# Designing an antibody Fv against a Pseudomonas DUF1330 protein

The target is a DUF1330 domain-containing protein from Pseudomonas, possibly just one domain of it.

Target: MKLNVISEAHQPSPVSAVVLDGRVSQPMFGELDVRRLQLSPAVDGQPGVQVTGVKQDLARWAEVQGPTMLVAFQFQAPDASDNADALARYVADREPALTRHGGRVVISAVTERGEQWSFDGFEIIEFPSADTVGQLMQDPDYRNRTAASSAVFGGAFAMAPIQAA

Starting Fv: VH: EVQLQESGAELVRPGTSVKMSCKAAGYTFALDFIGWVKQRPGHGLEWIGDIFYFNGAANYNEKFKGKATLTADTSSSTAYMQLSSLTSEDSALYYCARFNPIRFSNLPYWGQGTLVTVSA VL: DIVMTQSPASLSASVGETVTITCRASENIEDDLTWYQQKQGKSPQLLVYNVDRLAEGVPSRFSGSGSGTQFSLKINSLQPEDFGSYYCQHYYNLQMTFGTGTKLEIK

Computed backbone of the complex, before any changes:
């Protein structure tokens, strides 16, 4: 898949066959100059950065009812061949805490960097309510660093609300 | 770019309470934590605890339970620490610092410190 | 509780010298070790994180090393602005633990 990124400074040409189209609000943590994200099937010559999903349920996007969070991150080594495996291990390790608070993964993916996208991966996660976002952030099984989380979160990190465009 | 502005020095009497503030500037801290650190000459740095701006939930070092009370006002981006039942051992410089335990195991941004002097 | 012990407690050195400060953890802390610099009358500042990663703007004359229970901060070609106190730090089980501190003084 391809990730097309729209920011204050960058308005790319429209893309076709968009499977996820989200408006990004002001970050609640970190720095993120992104106003809109679009995921579409990879087509030769189409703009955007390569996306490799390690967990996804993109049909969920059309059915989201609660707050949805974009989490963007950088690995310590952005081009390491094991980064997708590291994210997959983190997603699995984090899953009990996420499920306990009713969170659902729409997508967890590694990405290439591009002119308008400085991150190595992202997640989009639906929550039942804003209260459950806060409860997860305080859950020791989520907030403590582990070997799995340390393997993924080695660089810049941002969180922002995202909603269907 | 993130700046933390702490309230001014306090001269207080034993047995009273003091409340200090830590105001964030530069951007929103809705999903961020404020940690608090005590520094006395000859005693180095001691962790007091942290508070989550989003919902006001606090986590304390056991040594400071009952001594320190952490609160936050997200609308003004301000965190507070109250110290109760003051003794001379509470005379110290108190820092607030930006803290995000999910992504960092460290404190990249510190306030300038609030000096508390407890004097009879 | 994890105890972080620094050595030496104080150190005198001249500009241009190379110095090494050590931090010993009472238990294995793997690679989760941070260093701070605190200049007189100032707040602590992040210097090195994850053992050997320099914080933004930190000169390359600083370097960190170690693993497990033994860690070092090395300052090559000491400059006048490097004098002050240095603290190691570890985060575990919702608590931050700071080292005992090392004061670096000009000789």
């Amino acid at each position: 898949m391809k990730l097309n990124v729209i920011s204050e400074a960058h308005q790319p040409s429209p893309v076709s066959a968009v499977v996820l189209d989200g408006r990004v609000s002001q970050p609640m943590f970190g720095e993120l100059d992104v106003r809109r994200l679009q995921l579409s099937p990879a087509v030769d010559g189409q703009p955007g950065v390569q996306v490799t999903g390690v967990k996804q349920d993109l049909a969920r996007w059309a059915e989201v009812q609660g707050p949805t969070m974009l989490v963007a991150f950088q690995f310590q080594a952005p081009d390491a061949s094991d980064n997708a495996d590291a994210l997959a291990r983190y997603v699995a390790d984090r899953e009990p805490a996420l499920t306990r608070h009713g969170g659902r993964v729409v997508i967890s993916a590694v990405t290439e960097r591009g002119e308008q996208w400085s991150f190595d991966g992202f997640e989009i996660i639906e929550f039942p309510s804003a209260d459950t976002v806060g409860q997860l952030m305080q859950d020791p099984d989520y907030r403590n660093r582990t070997a799995a989380s340390s393997a993924v979160f080695g660089g810049a990190f941002a969180m922002a609300p995202i909603q269907a465009a | 770019e993130v700046q933390l502005q702490e309230s001014g020095a306090e001269l207080v009497r034993p047995g009273t309470s003091v409340k200090m503030s830590c105001k964030a500037a530069g951007y929103t801290f809705a999903l961020d934590f404020i940690g608090w650190v005590k520094q006395r000459p000859g005693h180095g740095l001691e962790w007091i605890g942290d508070i989550f701006y989003f919902n006001g939930a606090a986590n304390y070092n056991e040594k400071f339970k009952g001594k320190a009370t952490l609160t936050a006002d997200t609308s003004s981006s301000t965190a507070y620490m109250q110290l109760s039942s003051l003794t001379s051992e509470d005379s110290a410089l108190y820092y607030c610092a930006r803290f995000n335990p999910i992504r960092f195991s460290n404190l990249p941004y510190w306030g300038q410190g609030t000096l508390v002097t407890v004097s009879a | 509780d994890i105890v972080m012990t620094q050595s030496p407690a104080s150190l005198s050195a001249s500009v241009g010298e190379t110095v090494t400060i050590t931090c010993r953890a009472s238990e294995n802390i793997e690679d989760d070790l941070t260093w701070y610099q605190q200049k007189q009358g100032k707040s602590p500042q992040l210097l090195v994180y994850n053992v050997d990663r320099l914080a933004e703007g930190v000169p390359s004359r600083f370097s960190g090393s170690g693993s497990g229970t033994q860690f070092s901060l090395k300052i090559n070609s000491l400059q006048p602005e490097d004098f002050g106190s240095y603290y190691c730090q570890h985060y575990y089980n919702l608590q931050m633990t700071f080292g005992t501190g090392t004061k670096l003084e000009i000789k």

Residues are numbered sequentially along each chain, not by an antibody scheme. Every structure and every shift in binding described here comes from computation, not measurement.

The heavy chain does most of the work at the start. CDR-H1 lies against the target loop carrying M28 and F29. Heavy F33, F52 and F54 cover a helical stretch around target G134, M137 and Q138, while heavy D50 pairs with target R143. CDR-H3 reaches as far as target F153 and F157, and the light chain touches target Q76 and R143. Each mutant is compared with the incumbent, the best design so far.

## 1. Heavy I102F

Heavy I102, in CDR-H3, rests against target M137, Y142 and R143. The mutant is a much poorer predicted binder. It has no reliable pose, so we can only infer that the ring is too bulky for this spot.

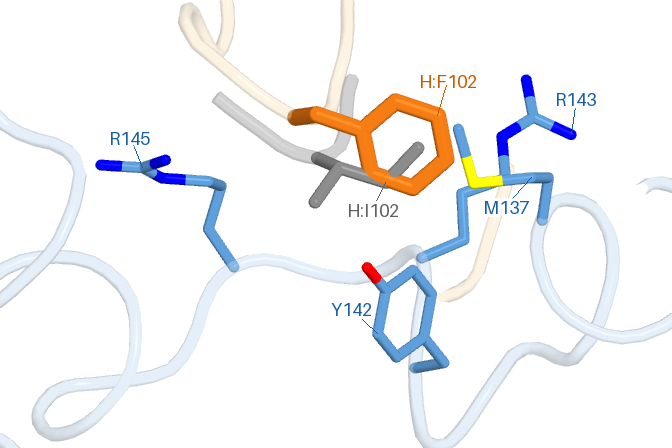
Heavy I102F near target M137, Y142 and R143, with the old side chain gray, the new one orange and target residues blue. Here and below, any dashes link polar atoms that lie close in one sampled model; the text follows the consensus of the predictions, so the two can differ.

## 2. Heavy D32W

Heavy D32, in CDR-H1, lies against target F29. Tryptophan here makes a far poorer predicted binder. No convincing placement emerges; the indole may crowd the target loop, or the carboxylate may be missed.

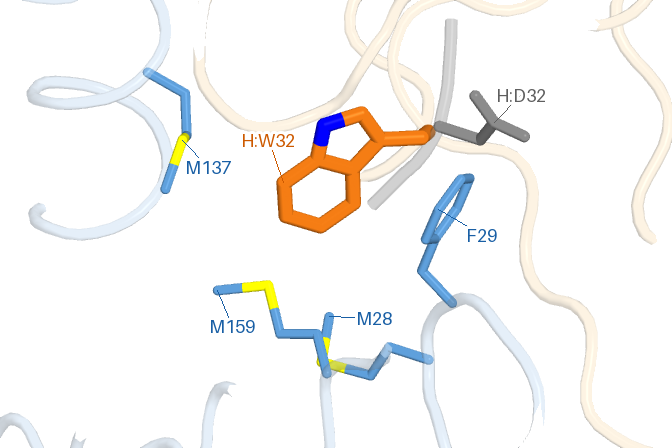
Heavy D32W beside target M28, F29, M137 and M159.

## 3. Heavy D50S

Heavy D50, in CDR-H2, forms a salt bridge with target R143. With serine, the Fv is a much poorer predicted binder and its pose is uncertain. A short, neutral side chain cannot balance arginine's charge, which plausibly explains the loss.

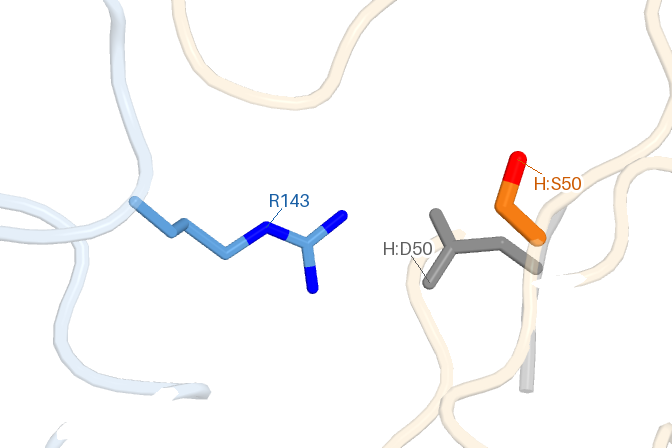
Heavy D50S and target R143, with the mutant laid onto the earlier pose.

## 4. Heavy F29Y

Heavy F29, in CDR-H1, only grazes target M28. This mutant is a better predicted binder and becomes the incumbent. The tyrosine settles against target M28, F29 and G30. Its hydroxyl may suit a partly exposed position, letting the ring lie along the loop.

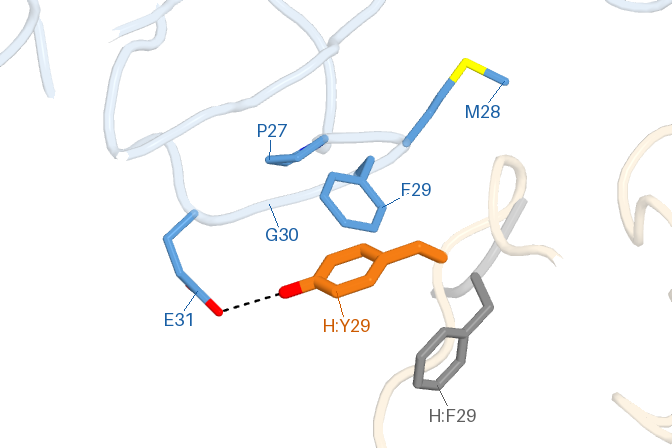
Heavy F29Y beside the target stretch from P27 to E31.

## 5. Heavy N100D

Heavy N100, in CDR-H3, touches target F29. The change yields a far poorer predicted binder. The aspartate meets target F157 instead. Heavy L31, R98 and F104 gain contacts, but heavy A30 loses its backbone hydrogen bond to target M28, and heavy Y29 leaves target G30. Placing a charge among aromatic rings is probably costly.

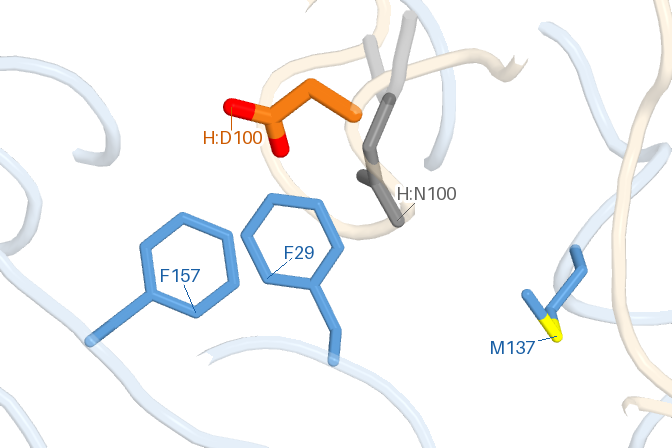
Heavy N100D with target F29, M137 and F157.

## 6. Heavy L31D/D50E and light Y91W

Heavy L31 shares a backbone hydrogen bond with target M28 and nestles among target M28, M137 and M159. Heavy D50 pairs with target R143, to which light Y91 also hydrogen-bonds. Together the changes give a much poorer predicted binder, lacking a dependable pose. Aspartate among methionines is a natural suspect, but the other two changes could disturb the contacts with R143.

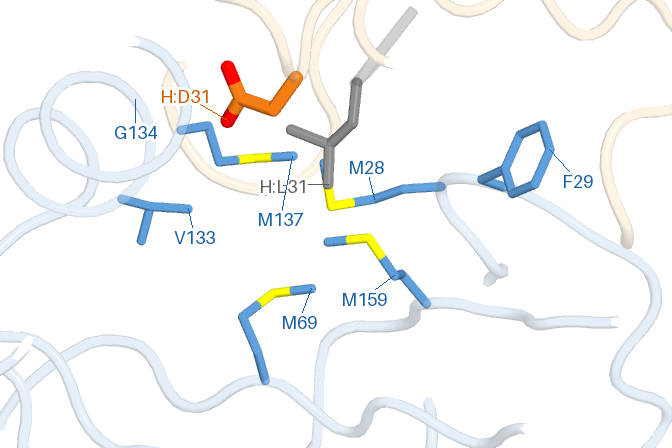
Heavy L31D among target M28, M137 and M159.

## 7. Heavy I34M/F99I/S105T

Heavy I34, in CDR-H1, has no stable target contact. In CDR-H3, heavy F99 brushes target R143 and heavy S105 brushes target R145. The triple mutant is a better predicted binder, and all three changes carry forward.

None of the new side chains touches the target consistently. Light N93 gains a hydrogen bond to target N144, while light Y91 loses its bond to target R143 and heavy A30 stops packing against target M28. The benefit may come from loop shape, and no single change can claim it.

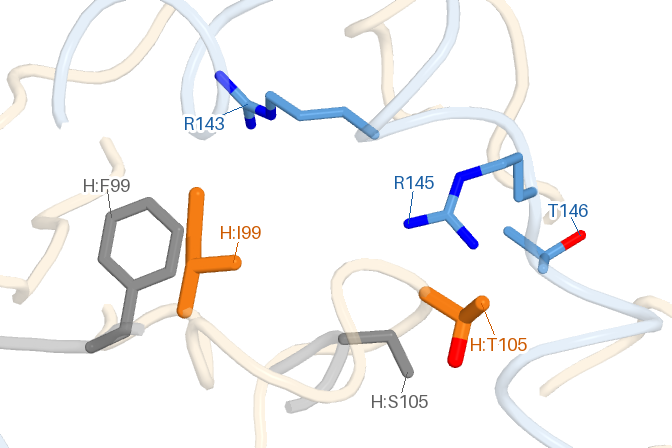
Heavy S105T and F99I near target R143, R145 and T146.

## 8. Heavy A30P/F52Y and light L94T

Heavy A30 hydrogen-bonds to target M28, backbone to backbone. Heavy F52 covers target G134, M137 and Q138, and light L94 leans on target P140 and R143. A far poorer predicted binder results.

The pose shifts. Heavy Y52 bonds to the backbone of target A130 but leaves M137 and Q138, and light T94 makes only glancing contact. Heavy P30 and L31 lack the backbone bonds to target M28, and despite a few gains elsewhere, heavy Y29 slips off target F29 and G30. Proline has no amide hydrogen and may distort CDR-H1, though the causes cannot be separated.

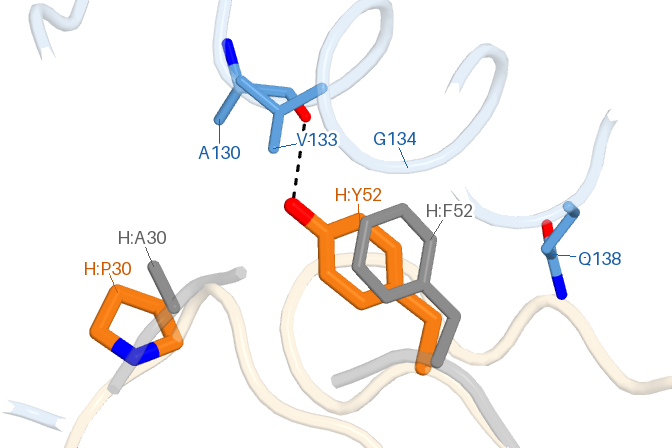
Heavy F52Y and A30P with target A130, V133, G134 and Q138, the old binder laid onto the new pose.

## 9. Heavy Y29S/F54L and light N50S

Heavy Y29 lies along target M28, F29 and G30, and heavy F54 covers target M28, A130 and G134. Light N50 skims target S150. This combination is a poorer predicted binder. Heavy S29 and L54 keep only faint contacts, and light S50 has no lasting one. Lost aromatic surface is a likely cause, although no change is tested alone.

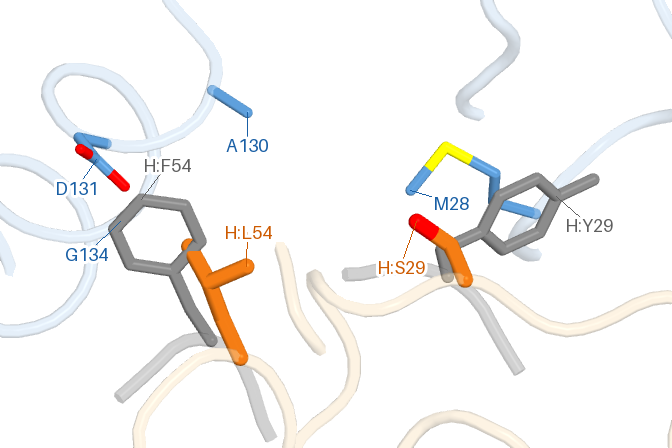
Heavy F54L and Y29S with target M28, A130, D131 and G134, the old binder laid onto the new pose.

## 10. Heavy A30L

Heavy A30 meets target M28 through its backbone hydrogen bond. Leucine makes a better predicted binder, which takes over as incumbent. The bond survives, and light Y91 now rests against target R143. The leucine side chain adds no target contact, so the contacts do not clearly explain the gain.

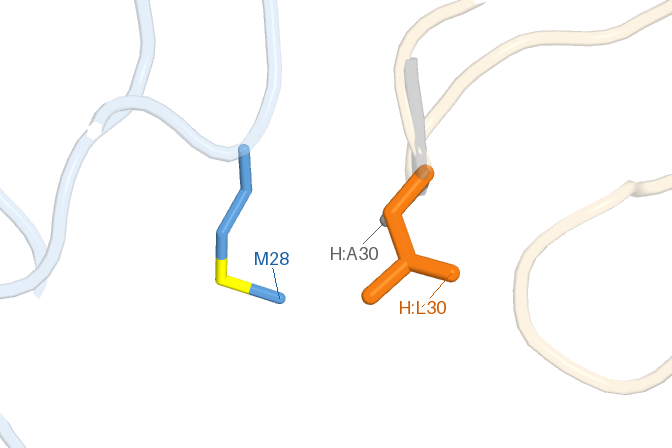
Heavy A30L next to target M28.

## 11. Heavy I102V

In the incumbent, heavy I102 has different neighbors than at the start: it lies against target F153 and F157, and its backbone bonds to target S150. The valine mutant is a poorer predicted binder. It keeps both rings but loses the hydrogen bond. Since phenylalanine also fared badly, albeit in the earlier setting, isoleucine's size and shape seem to suit this position.

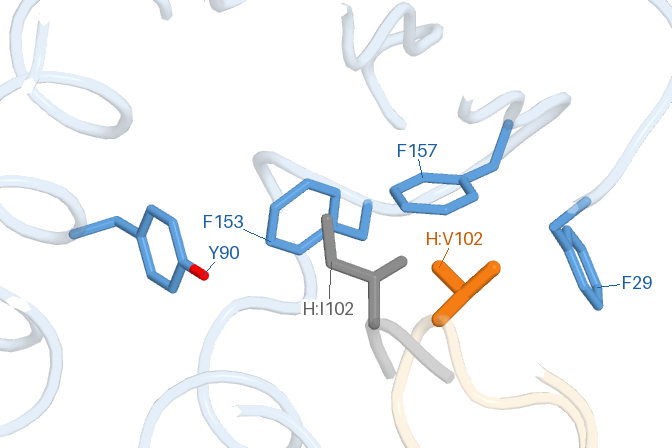
Heavy I102V with target F29, Y90, F153 and F157.

## 12. Heavy P101A

Heavy P101, in CDR-H3, now touches target F29 and F157. With alanine, the design is a poorer predicted binder. Contact with F157 disappears, as does light Y91's packing against target R143. Proline probably supplies both nonpolar surface and loop stiffness.

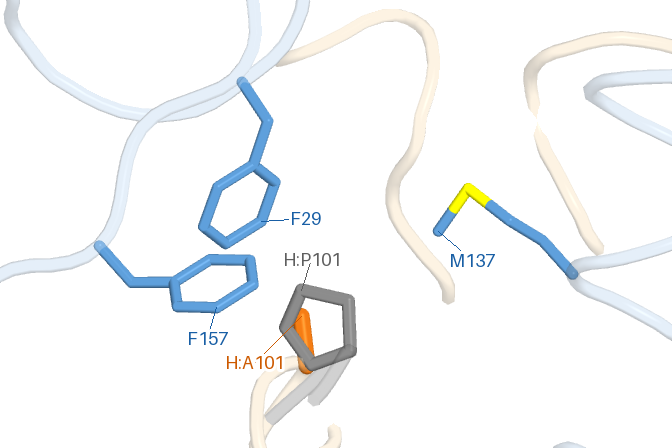
Heavy P101A near target F29, M137 and F157.

## 13. Heavy D32N

Heavy D32 still lies against target F29. This conservative change produces a much poorer predicted binder. Asparagine only grazes F29, heavy T105 leaves target A147, and light N50 and R53 leave target A151. Because both a bulky and a similarly sized replacement fare badly, the carboxylate itself may matter, perhaps by organizing the binder's loops. It has no evident charge partner on the target.

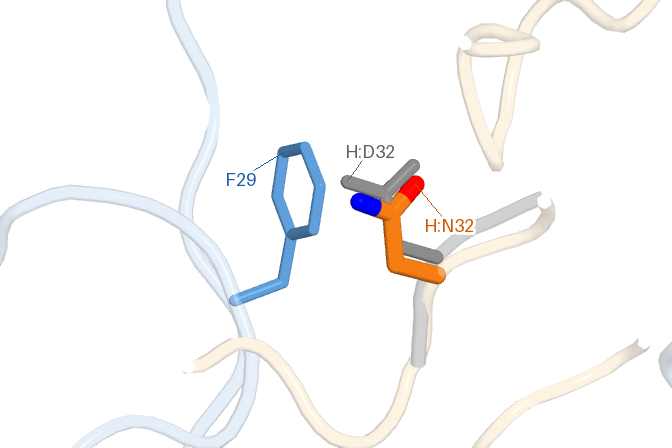
Heavy D32N beside target F29.

## 14. Light N93H

Light N93, in CDR-L3, hydrogen-bonds to target N144 through both backbone and side chain. The histidine mutant is a far poorer predicted binder. Those bonds vanish, heavy D32 leaves target F29, and heavy F104 and T105 leave target A147. The ring probably cannot reproduce the amide's bonding geometry.

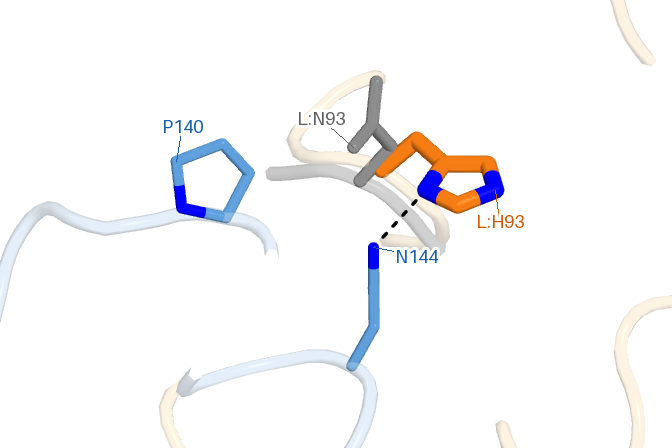
Light N93H with target P140 and N144.

## The final design

The best design is mutant 10, carrying heavy F29Y/A30L/I34M/F99I/S105T and the original light chain. It is a much better predicted binder than the start, with a confidently modelled interface.

Final Fv: VH: EVQLQESGAELVRPGTSVKMSCKAAGYTYLLDFMGWVKQRPGHGLEWIGDIFYFNGAANYNEKFKGKATLTADTSSSTAYMQLSSLTSEDSALYYCARINPIRFTNLPYWGQGTLVTVSA VL: DIVMTQSPASLSASVGETVTITCRASENIEDDLTWYQQKQGKSPQLLVYNVDRLAEGVPSRFSGSGSGTQFSLKINSLQPEDFGSYYCQHYYNLQMTFGTGTKLEIK

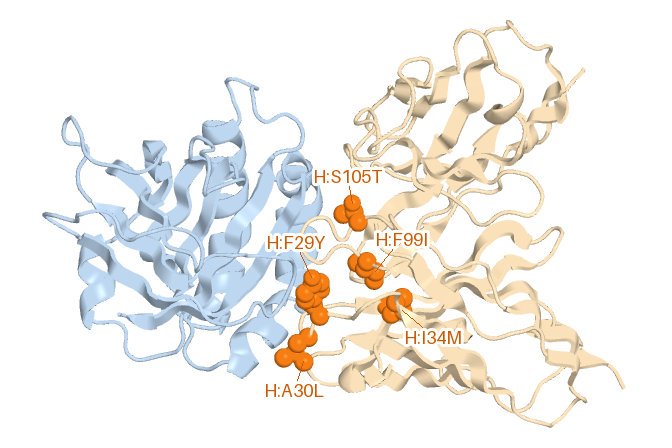
The final complex, target pale blue and binder pale orange, with side chains that differ from the start as orange spheres.

## What the target wants

Along target M28, F29 and G30, the predictions favor tyrosine at heavy 29, backbone hydrogen bonds from leucines at heavy 30 and 31, and aspartate at heavy 32. They favor nonpolar cover elsewhere: heavy F33, F52 and F54 over the helix around target M137, heavy P101 against target F157, and heavy I102 against both F153 and F157.

Among polar residues, they favor light N93 opposite target N144. Aspartate at heavy 50 is also worth keeping, although its early salt bridge to target R143 is not among the final contacts.

The predictions argue against a charge at heavy 100, resizing heavy 102, and replacing heavy D32, heavy P101 or light N93. Aspartate at heavy 31, proline at heavy 30 and removal of the rings at heavy 29 and 54 also look unfavorable, but were tested only in combinations.